Researcher: The target is a DUF86 domain-containing protein from Runella.

Target sequence: MKSDLLYLEHIQGCLLTIIEYTEEVSLEQFMQQRMIQDACIRQFEVMGEATKRVSMELREKYPSIKWKQMAGFRDRLIHDYLNVDLDLVWNASKYTSISLLIEIEEVLRVEINNEQTN

Starting minibinder sequence: MMSRRERLLEKAEEVAKIIADVSSDNEEVKRFMLNKFEKFAKTLDDEELEMEIESMENFIEYNRQ

Modelled complex:
């Protein structure tokens, strides 16, 4: 449970970072800036690694969250090592990250309150 | 008829609904997201607006599969 909070906070941090990276960036700018593209992909990779470390107990408590998809998120964005689906990276960074953040922040809120009452 | 910004905001409403659907307060989240998309759209020129409309259409289609 305490280590789960650490990994959930890492996931939250990745998502907040992705949102910050794309906040004032247009799709046109994103497609031209390899550094932003790579930065977002790396954050999804770190998010996936943190997700793998979340306990099965916690994952079973929140079955509506797509834990397995989050854990393998980088693999969904990269078709093979030479072909990155930049439209999918953009959509994930600009839109999906917000949905994931909403879900993760609710888990954090519930789990932090549970520790405080126990 | 419809300006590019208006066309983008029409698609943005559907995107905002998809994003907000994960929350129990989905109407409030939807309104918040649509407001953010509206502010963002004001920073875009015509070509950027067309690219964003296509991007939103792709996101919507992805979430149907």
């Amino acid at each position: 449970m305490k280590s789960d909070l650490l990994y959930l906070e890492h996931i939250q941090g990745c998502l907040l970072t992705i949102i910050e990276y794309t906040e004032e960036v247009s799709l046109e700018q994103f497609m031209q800036q390899r550094m932003i593209q790579d930065a977002c992909i790396r954050q999804f990779e770190v998010m996936g690694e943190a997700t793998k470390r979340v306990s099965m107990e916690l994952r079973e408590k929140y079955p509506s969250i797509k834990w397995k998809q989050m854990a393998g998120f980088r693999d969904r964005l990269i078709h093979d090592y030479l072909n990155v689906d930049l439209d999918l990276v953009w959509n994930a960074s600009k839109y999906t990250s917000i949905s994931l953040l909403i879900e993760i922040e609710e888990v954090l809120r519930v789990e932090i309150n549970n520790e405080q009452t126990n | 008829m419809m300006s590019r910004r208006e066309r983008l905001l029409e698609k943005a409403e559907e995107v905002a609904k998809i994003i907000a659907d994960v929350s129990s307060d989905n109407e409030e989240v939807k309104r918040f997201m649509l407001n953010k998309f509206e502010k963002f759209a004001k920073t875009l020129d015509d070509e950027e607006l067309e690219m964003e409309i296509e991007s939103m259409e792709n996101f919507i289609e992805y979430n149907r599969q």

Modeller: Every structure and every effect on binding described here comes from computation, not from experiment.

Researcher: Would Met51→Gln in the binder make it bind better or worse than the starting design?

Modeller: Worse, by prediction. Met51, on the binder's third helix, rests against the target's Leu27 and Glu28. Glutamine is similar in length but polar, so it probably suits the leucine less well. The variant has no reliable pose, and the starting design remains the current lead.

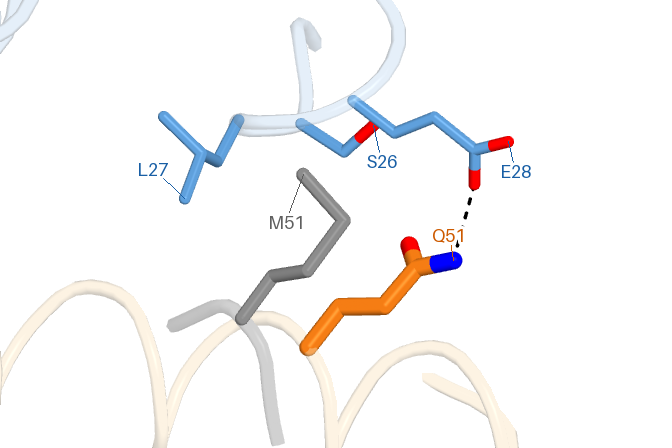
Met51→Gln beside the target's Ser26, Leu27 and Glu28, with the old side chain gray, the new one orange and target residues blue. Here and below, any dashes link polar atoms that lie close in one sampled model; a bond that most other predictions lack is treated as absent in the text.

Researcher: Does Met56→Ala bind less well than the current lead?

Modeller: Yes, it is predicted to. Met56, also on the third helix, lies against the target's Tyr95, as do the binder's Val15, Ile19, Phe37 and Phe59. Alanine likely leaves a gap in this hydrophobic enclosure. No dependable complex emerges, so methionine stays.

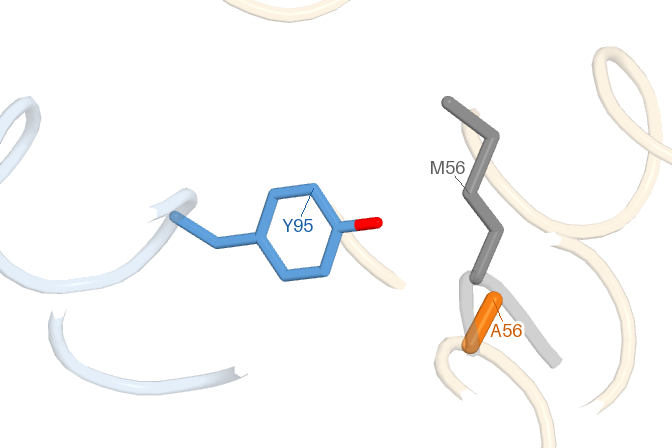
Met56→Ala beside the target's Tyr95.

Researcher: How does Ile19→Ser + Glu48→Gln + Phe59→Met affect the bound state?

Modeller: It is predicted to destabilise it. Ile19, on the first helix, covers the target's Tyr95 and Ile98. On the third helix, Glu48 hydrogen-bonds to the target's Ser26, and Phe59 meets its Asn91 and Tyr95. Thinning the cover around Tyr95 could be the cost, but the pose is uncertain and no single replacement can be blamed. None is kept.

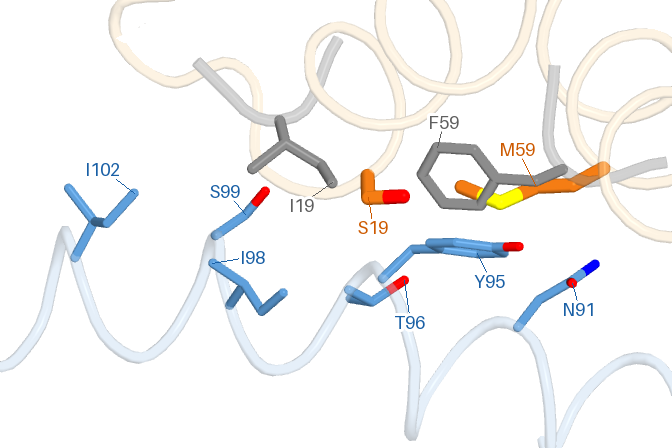
Ile19→Ser and Phe59→Met, overlaid on the earlier pose, with the target's Asn91, Tyr95, Thr96, Ile98, Ser99 and Ile102.

Researcher: Should Asp45→Thr + Glu48→Ser count as a gain-of-binding variant?

Modeller: Yes, it gains predicted binding and becomes the current lead. The binder's Glu48 bonds to the target's Ser26 but sits near a like charge, the target's Glu28. Ser48 hydrogen-bonds to Glu28 instead, while Thr45, in a binder loop, just grazes it. Removing negative charge from this area plausibly helps, though the two replacements cannot be separated. The binder's Phe40 also loses touch with the target's Lys94.

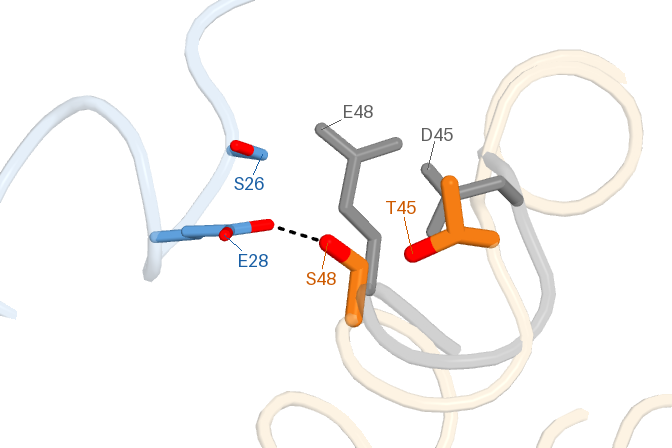
Glu48→Ser and Asp45→Thr near the target's Ser26 and Glu28.

Researcher: What does Ile19→Arg + Phe37→Leu + Ser48→Arg do to the interaction?

Modeller: It loosens the predicted interaction greatly, and the design is dropped. Arg19 puts a charge where isoleucine meets the target's Tyr95 and Ile98. Leu37, on the second helix, removes an aromatic neighbour of Tyr95, and Arg48 replaces the serine bonded to the target's Glu28. Damage around the tyrosine is a reasonable guess, but there is no trustworthy pose to check.

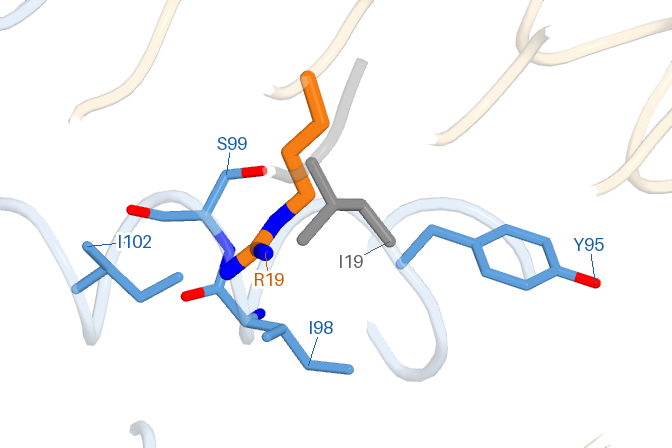
Ile19→Arg, overlaid on the earlier pose, with the target's Tyr95, Ile98, Ser99 and Ile102.

Researcher: Which binds more strongly, Ile53→Thr + Ser55→Ala + Phe59→Trp or the current lead?

Modeller: The variant is predicted to be stronger and takes over. All three sit on the third helix. Trp59 keeps phenylalanine's contacts with the target's Asn91 and Tyr95 and adds packing and a hydrogen bond to its Thr96, which an indole NH makes possible. Ala55 gives up serine's bonds to the target's Trp90 and Asn91 but has a backbone hydrogen bond with Asn91. Position 53 makes no lasting contact, and the binder's Ile19 slips off Tyr95. Tryptophan is an appealing explanation, but it is not tested alone.

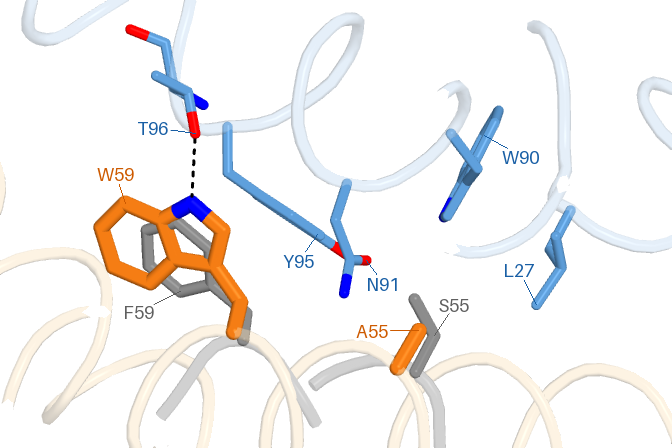
Phe59→Trp and Ser55→Ala with the target's Leu27, Trp90, Asn91, Tyr95 and Thr96.

Researcher: Would Glu47→Arg bind better or worse than the current lead?

Modeller: Better, according to the prediction. Glu47, on the third helix, holds a negative charge near the target's Glu28. Arginine turns that likely repulsion into a salt bridge, and the binder's Ile19 regains the target's Tyr95. This single replacement is carried forward.

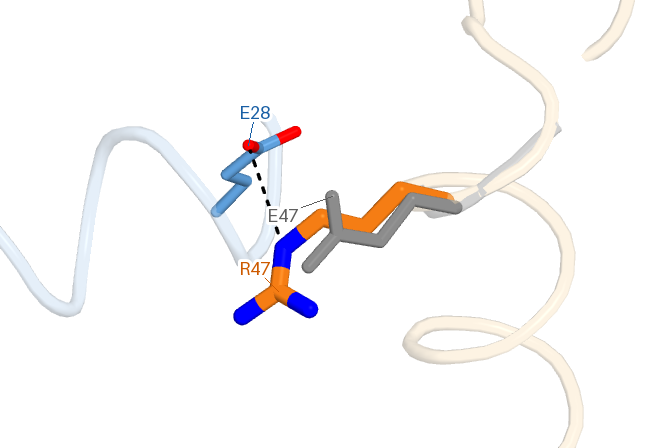
Glu47→Arg beside the target's Glu28.

Researcher: Does Arg7→Gln + Asn58→Thr bind less well?

Modeller: No, it is predicted to bind better, and both are kept. Position 7, on the first helix, has no regular contact with the target, and position 58, on the third, only brushes the target's Asn91 with either side chain. The contacts do not explain this gain.

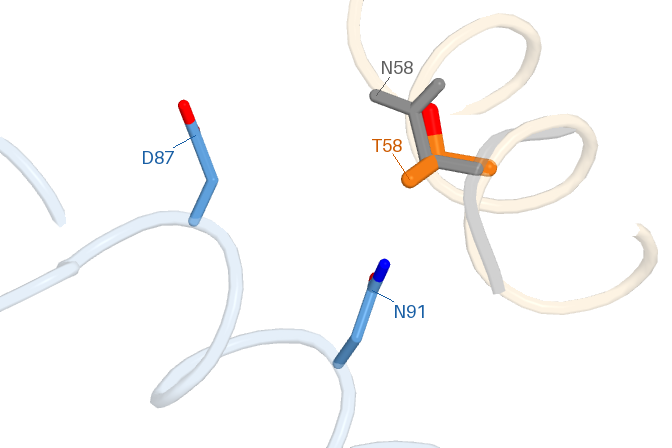
Asn58→Thr near the target's Asp87 and Asn91.

Researcher: What is the impact of Ser48→Glu on the bound state?

Modeller: The modelled bound state is stabilised, making this the current lead. The restored glutamate gives up serine's bond to the target's Glu28, hydrogen-bonds to its Ser26 and packs against both. The binder's Glu52 trades its contacts with the target's Leu27 for a hydrogen bond to Trp90. Glu48 is again near a like charge, but its neighbour is now Arg47, and Asp45 is gone. That may be why it is favoured here although an earlier design improved on losing it.

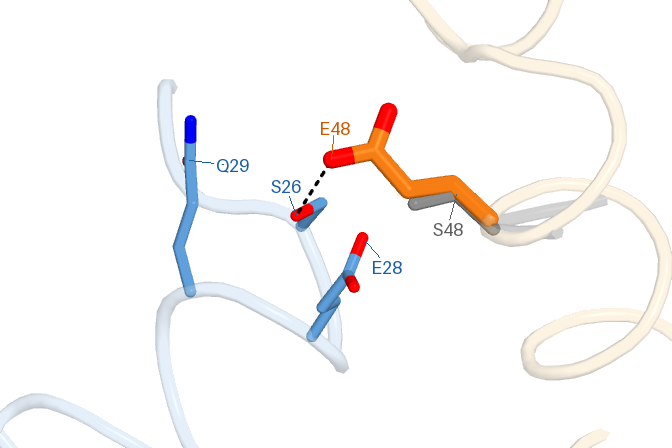
Ser48→Glu with the target's Ser26, Glu28 and Gln29.

Researcher: Is Arg47→Lys + Ala55→Thr a gain-of-binding variant?

Modeller: No, it loses a great deal of predicted binding and is set aside. Lys47 preserves the salt bridge to the target's Glu28. Thr55 presses against the target's Leu27 and Trp90 and loses the backbone bond to Asn91, while the binder's Glu52 loses its bond to Trp90. A branched side chain may crowd this spot and suit the helix poorly, though lysine could contribute too.

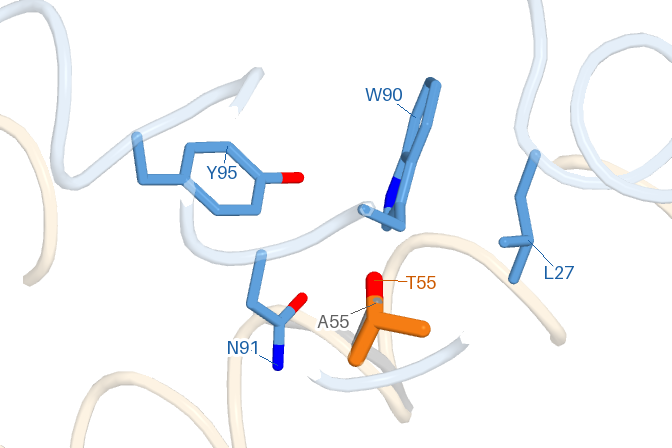
Ala55→Thr with the target's Leu27, Trp90, Asn91 and Tyr95.

Researcher: Say what Ser23→Ala does to the interaction.

Modeller: It loosens it sharply in the prediction, so serine stays. Both residues make only glancing contact with the target's Ile102, so the contacts offer no explanation. Position 23 is in the loop after the binder's first helix, where a hydroxyl might help hold the local shape, but that is conjecture.

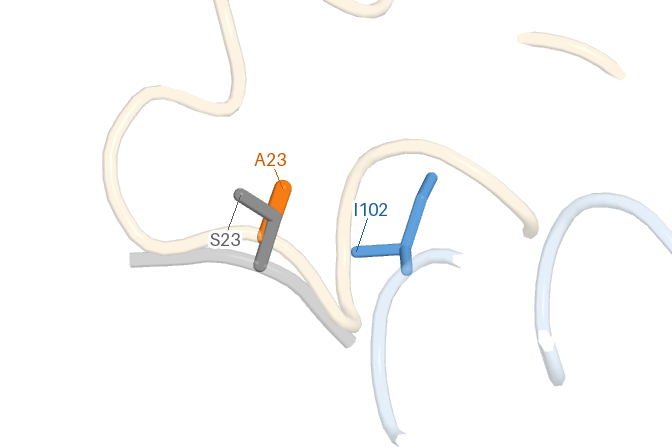
Ser23→Ala near the target's Ile102.

Researcher: How does Asp21→Gly + Thr58→Asp + Trp59→Phe rank against the current lead?

Modeller: The current lead is predicted to bind far more strongly and is retained. Phe59 still meets the target's Asn91 and Tyr95 but cannot hydrogen-bond to Thr96. Asp58, like threonine, scarcely reaches Asn91. Position 21 makes no stable target contact, though glycine could weaken the first helix. The result fits a role for tryptophan without isolating it.

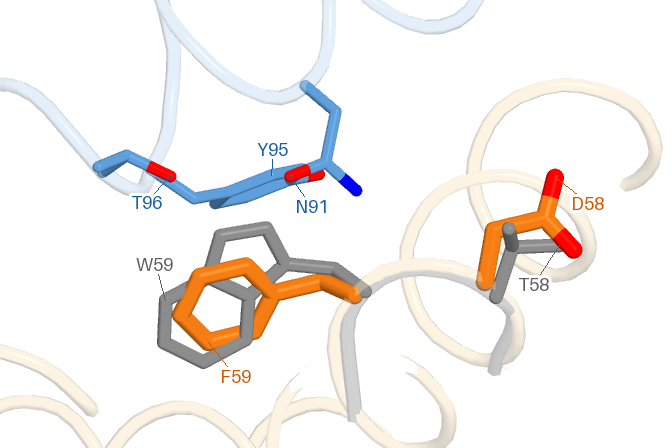
Trp59→Phe and Thr58→Asp with the target's Asn91, Tyr95 and Thr96.

Researcher: Would Met51→Lys bind better or worse?

Modeller: Worse, as modelled, and it is not kept. Lysine forms no salt bridge with the target's Glu28 and hardly reaches Leu27, whereas methionine sits against both. Elsewhere, the binder's Leu44 gains contact with the target's Ser26, and its Val22 leaves the target's Ser99. Together with the glutamine result, this suggests that position 51 needs a nonpolar side chain.

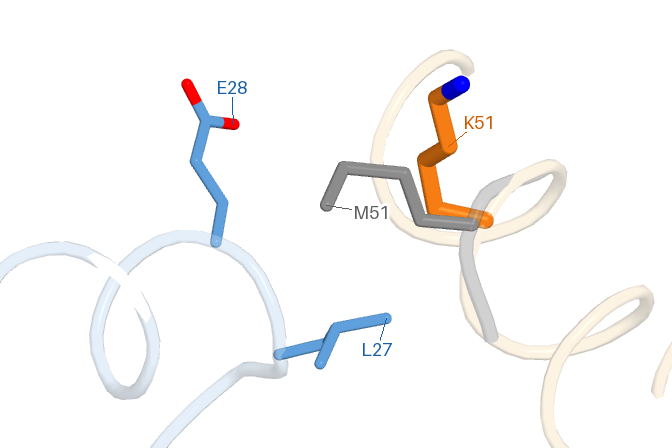
Met51→Lys with the target's Leu27 and Glu28.

Researcher: Does Met33→Asp + Phe40→Glu bind less well than the current lead?

Modeller: Yes, much less well by prediction, and it is discarded. On the second helix, Met33 lies against the target's Ile98, and Phe40 against its Ser26 and Lys94. Putting carboxylates in place of both probably sacrifices packing and carries a cost in shedding water. The variant cannot be placed reliably, so its contacts are unknown.

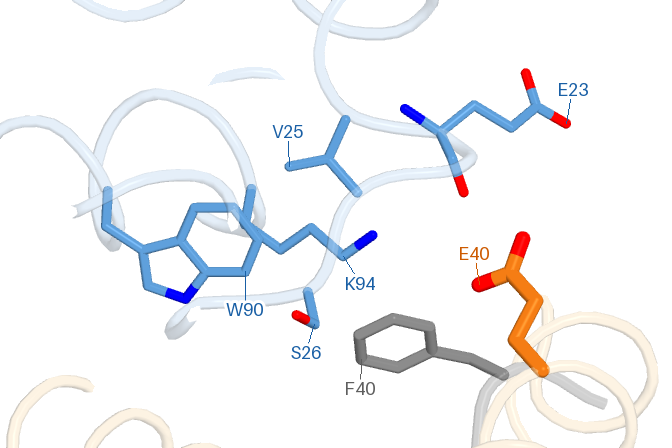
Phe40→Glu, overlaid on the earlier pose, with the target's Glu23, Val25, Ser26, Trp90 and Lys94.

Researcher: How would you characterise the effect of Phe40→His on the bound state?

Modeller: It is predicted to be stabilising, and this becomes the current lead. Histidine only skims the target's Val25, Ser26 and Lys94, where phenylalanine rests against the last two. The binder's Glu52 gives up hydrogen bonds to the target's Trp90 and Tyr95 and returns to Leu27, packing against it and bonding to its backbone. A smaller, more polar ring may suit this partly polar patch, though its own contacts do not account for the gain.

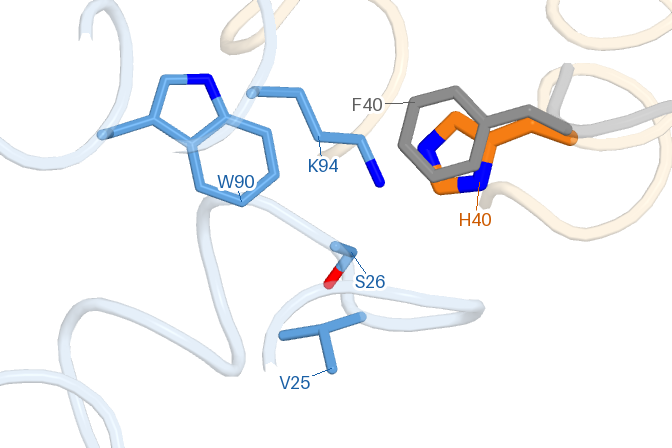
Phe40→His with the target's Val25, Ser26, Trp90 and Lys94.

Researcher: Should His40→Glu + Glu52→Asn be considered a gain-of-binding variant?

Modeller: No, predicted binding falls steeply, and neither is kept. Glu40 does form a salt bridge with the target's Lys94, but the binder's Lys36 now sits near that same positive charge. On the third helix, the shorter Asn52 still touches the target's Leu27 but loses the bond to its backbone and the contact with Trp90. The binder's Glu48 also lets go of the target's Ser26. The new salt bridge apparently cannot offset these changes.

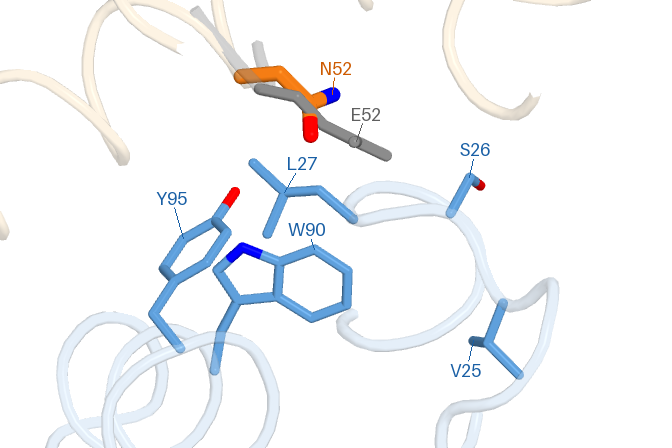
Glu52→Asn with the target's Val25, Ser26, Leu27, Trp90 and Tyr95.

Researcher: What does Met1→Pro + Lys11→Arg + Glu61→Arg do to the interaction?

Modeller: It loosens the computed interaction greatly, and the current lead stands. These positions, at the binder's N-terminus and on its first and third helices, have no persistent target contact beforehand, and the variant yields no credible pose. The contacts leave the loss unexplained.

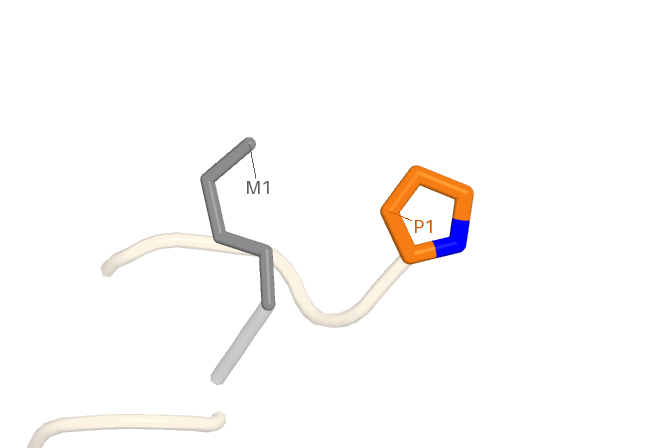
Met1→Pro, overlaid on the earlier pose, with no target residue close enough to be drawn.

Researcher: Which design is best overall?

Modeller: The one that introduces His40, which has a confidently modelled interface and far better predicted binding than the start. It carries Arg7→Gln + Phe40→His + Asp45→Thr + Glu47→Arg + Ile53→Thr + Ser55→Ala + Asn58→Thr + Phe59→Trp, with position 48 back to glutamate.

Final sequence: MMSRREQLLEKAEEVAKIIADVSSDNEEVKRFMLNKFEKHAKTLTDRELEMETEAMETWIEYNRQ

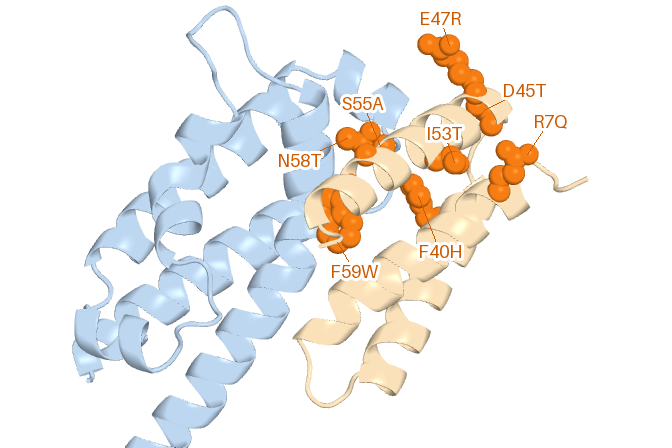
The final complex, with the target pale blue, the binder pale orange and side chains that differ from the start as orange spheres.

Researcher: What does this target want from a binder?

Modeller: The predictions favour a hydrophobic enclosure for the target's Tyr95, built from the binder's Val15, Ile19, Phe37, Met56 and Trp59, with tryptophan also bonding to the target's Thr96. The binder's Ile19, Val22 and Met33 extend that cover along the target helix carrying Ile98 and Ile102.

Around the target's Ser26, Leu27 and Glu28, they favour a positive charge at binder position 47, nonpolar Met51, and glutamates at 48 and 52 that reach Ser26 and the Leu27 backbone. The best design also has a small alanine at 55, histidine at 40, serine at 23, and a salt bridge from its Lys36 to the target's Glu23.

They argue against shrinking Met56, making position 51 polar or replacing Ser23 with alanine. On weaker evidence from combined replacements, they also disfavour polar or charged residues at 19 and 33, glutamate at 40 and threonine at 55. Charge near the target's Glu28 is best judged together with its neighbours, since the preferred residue at binder position 48 seems to depend on them.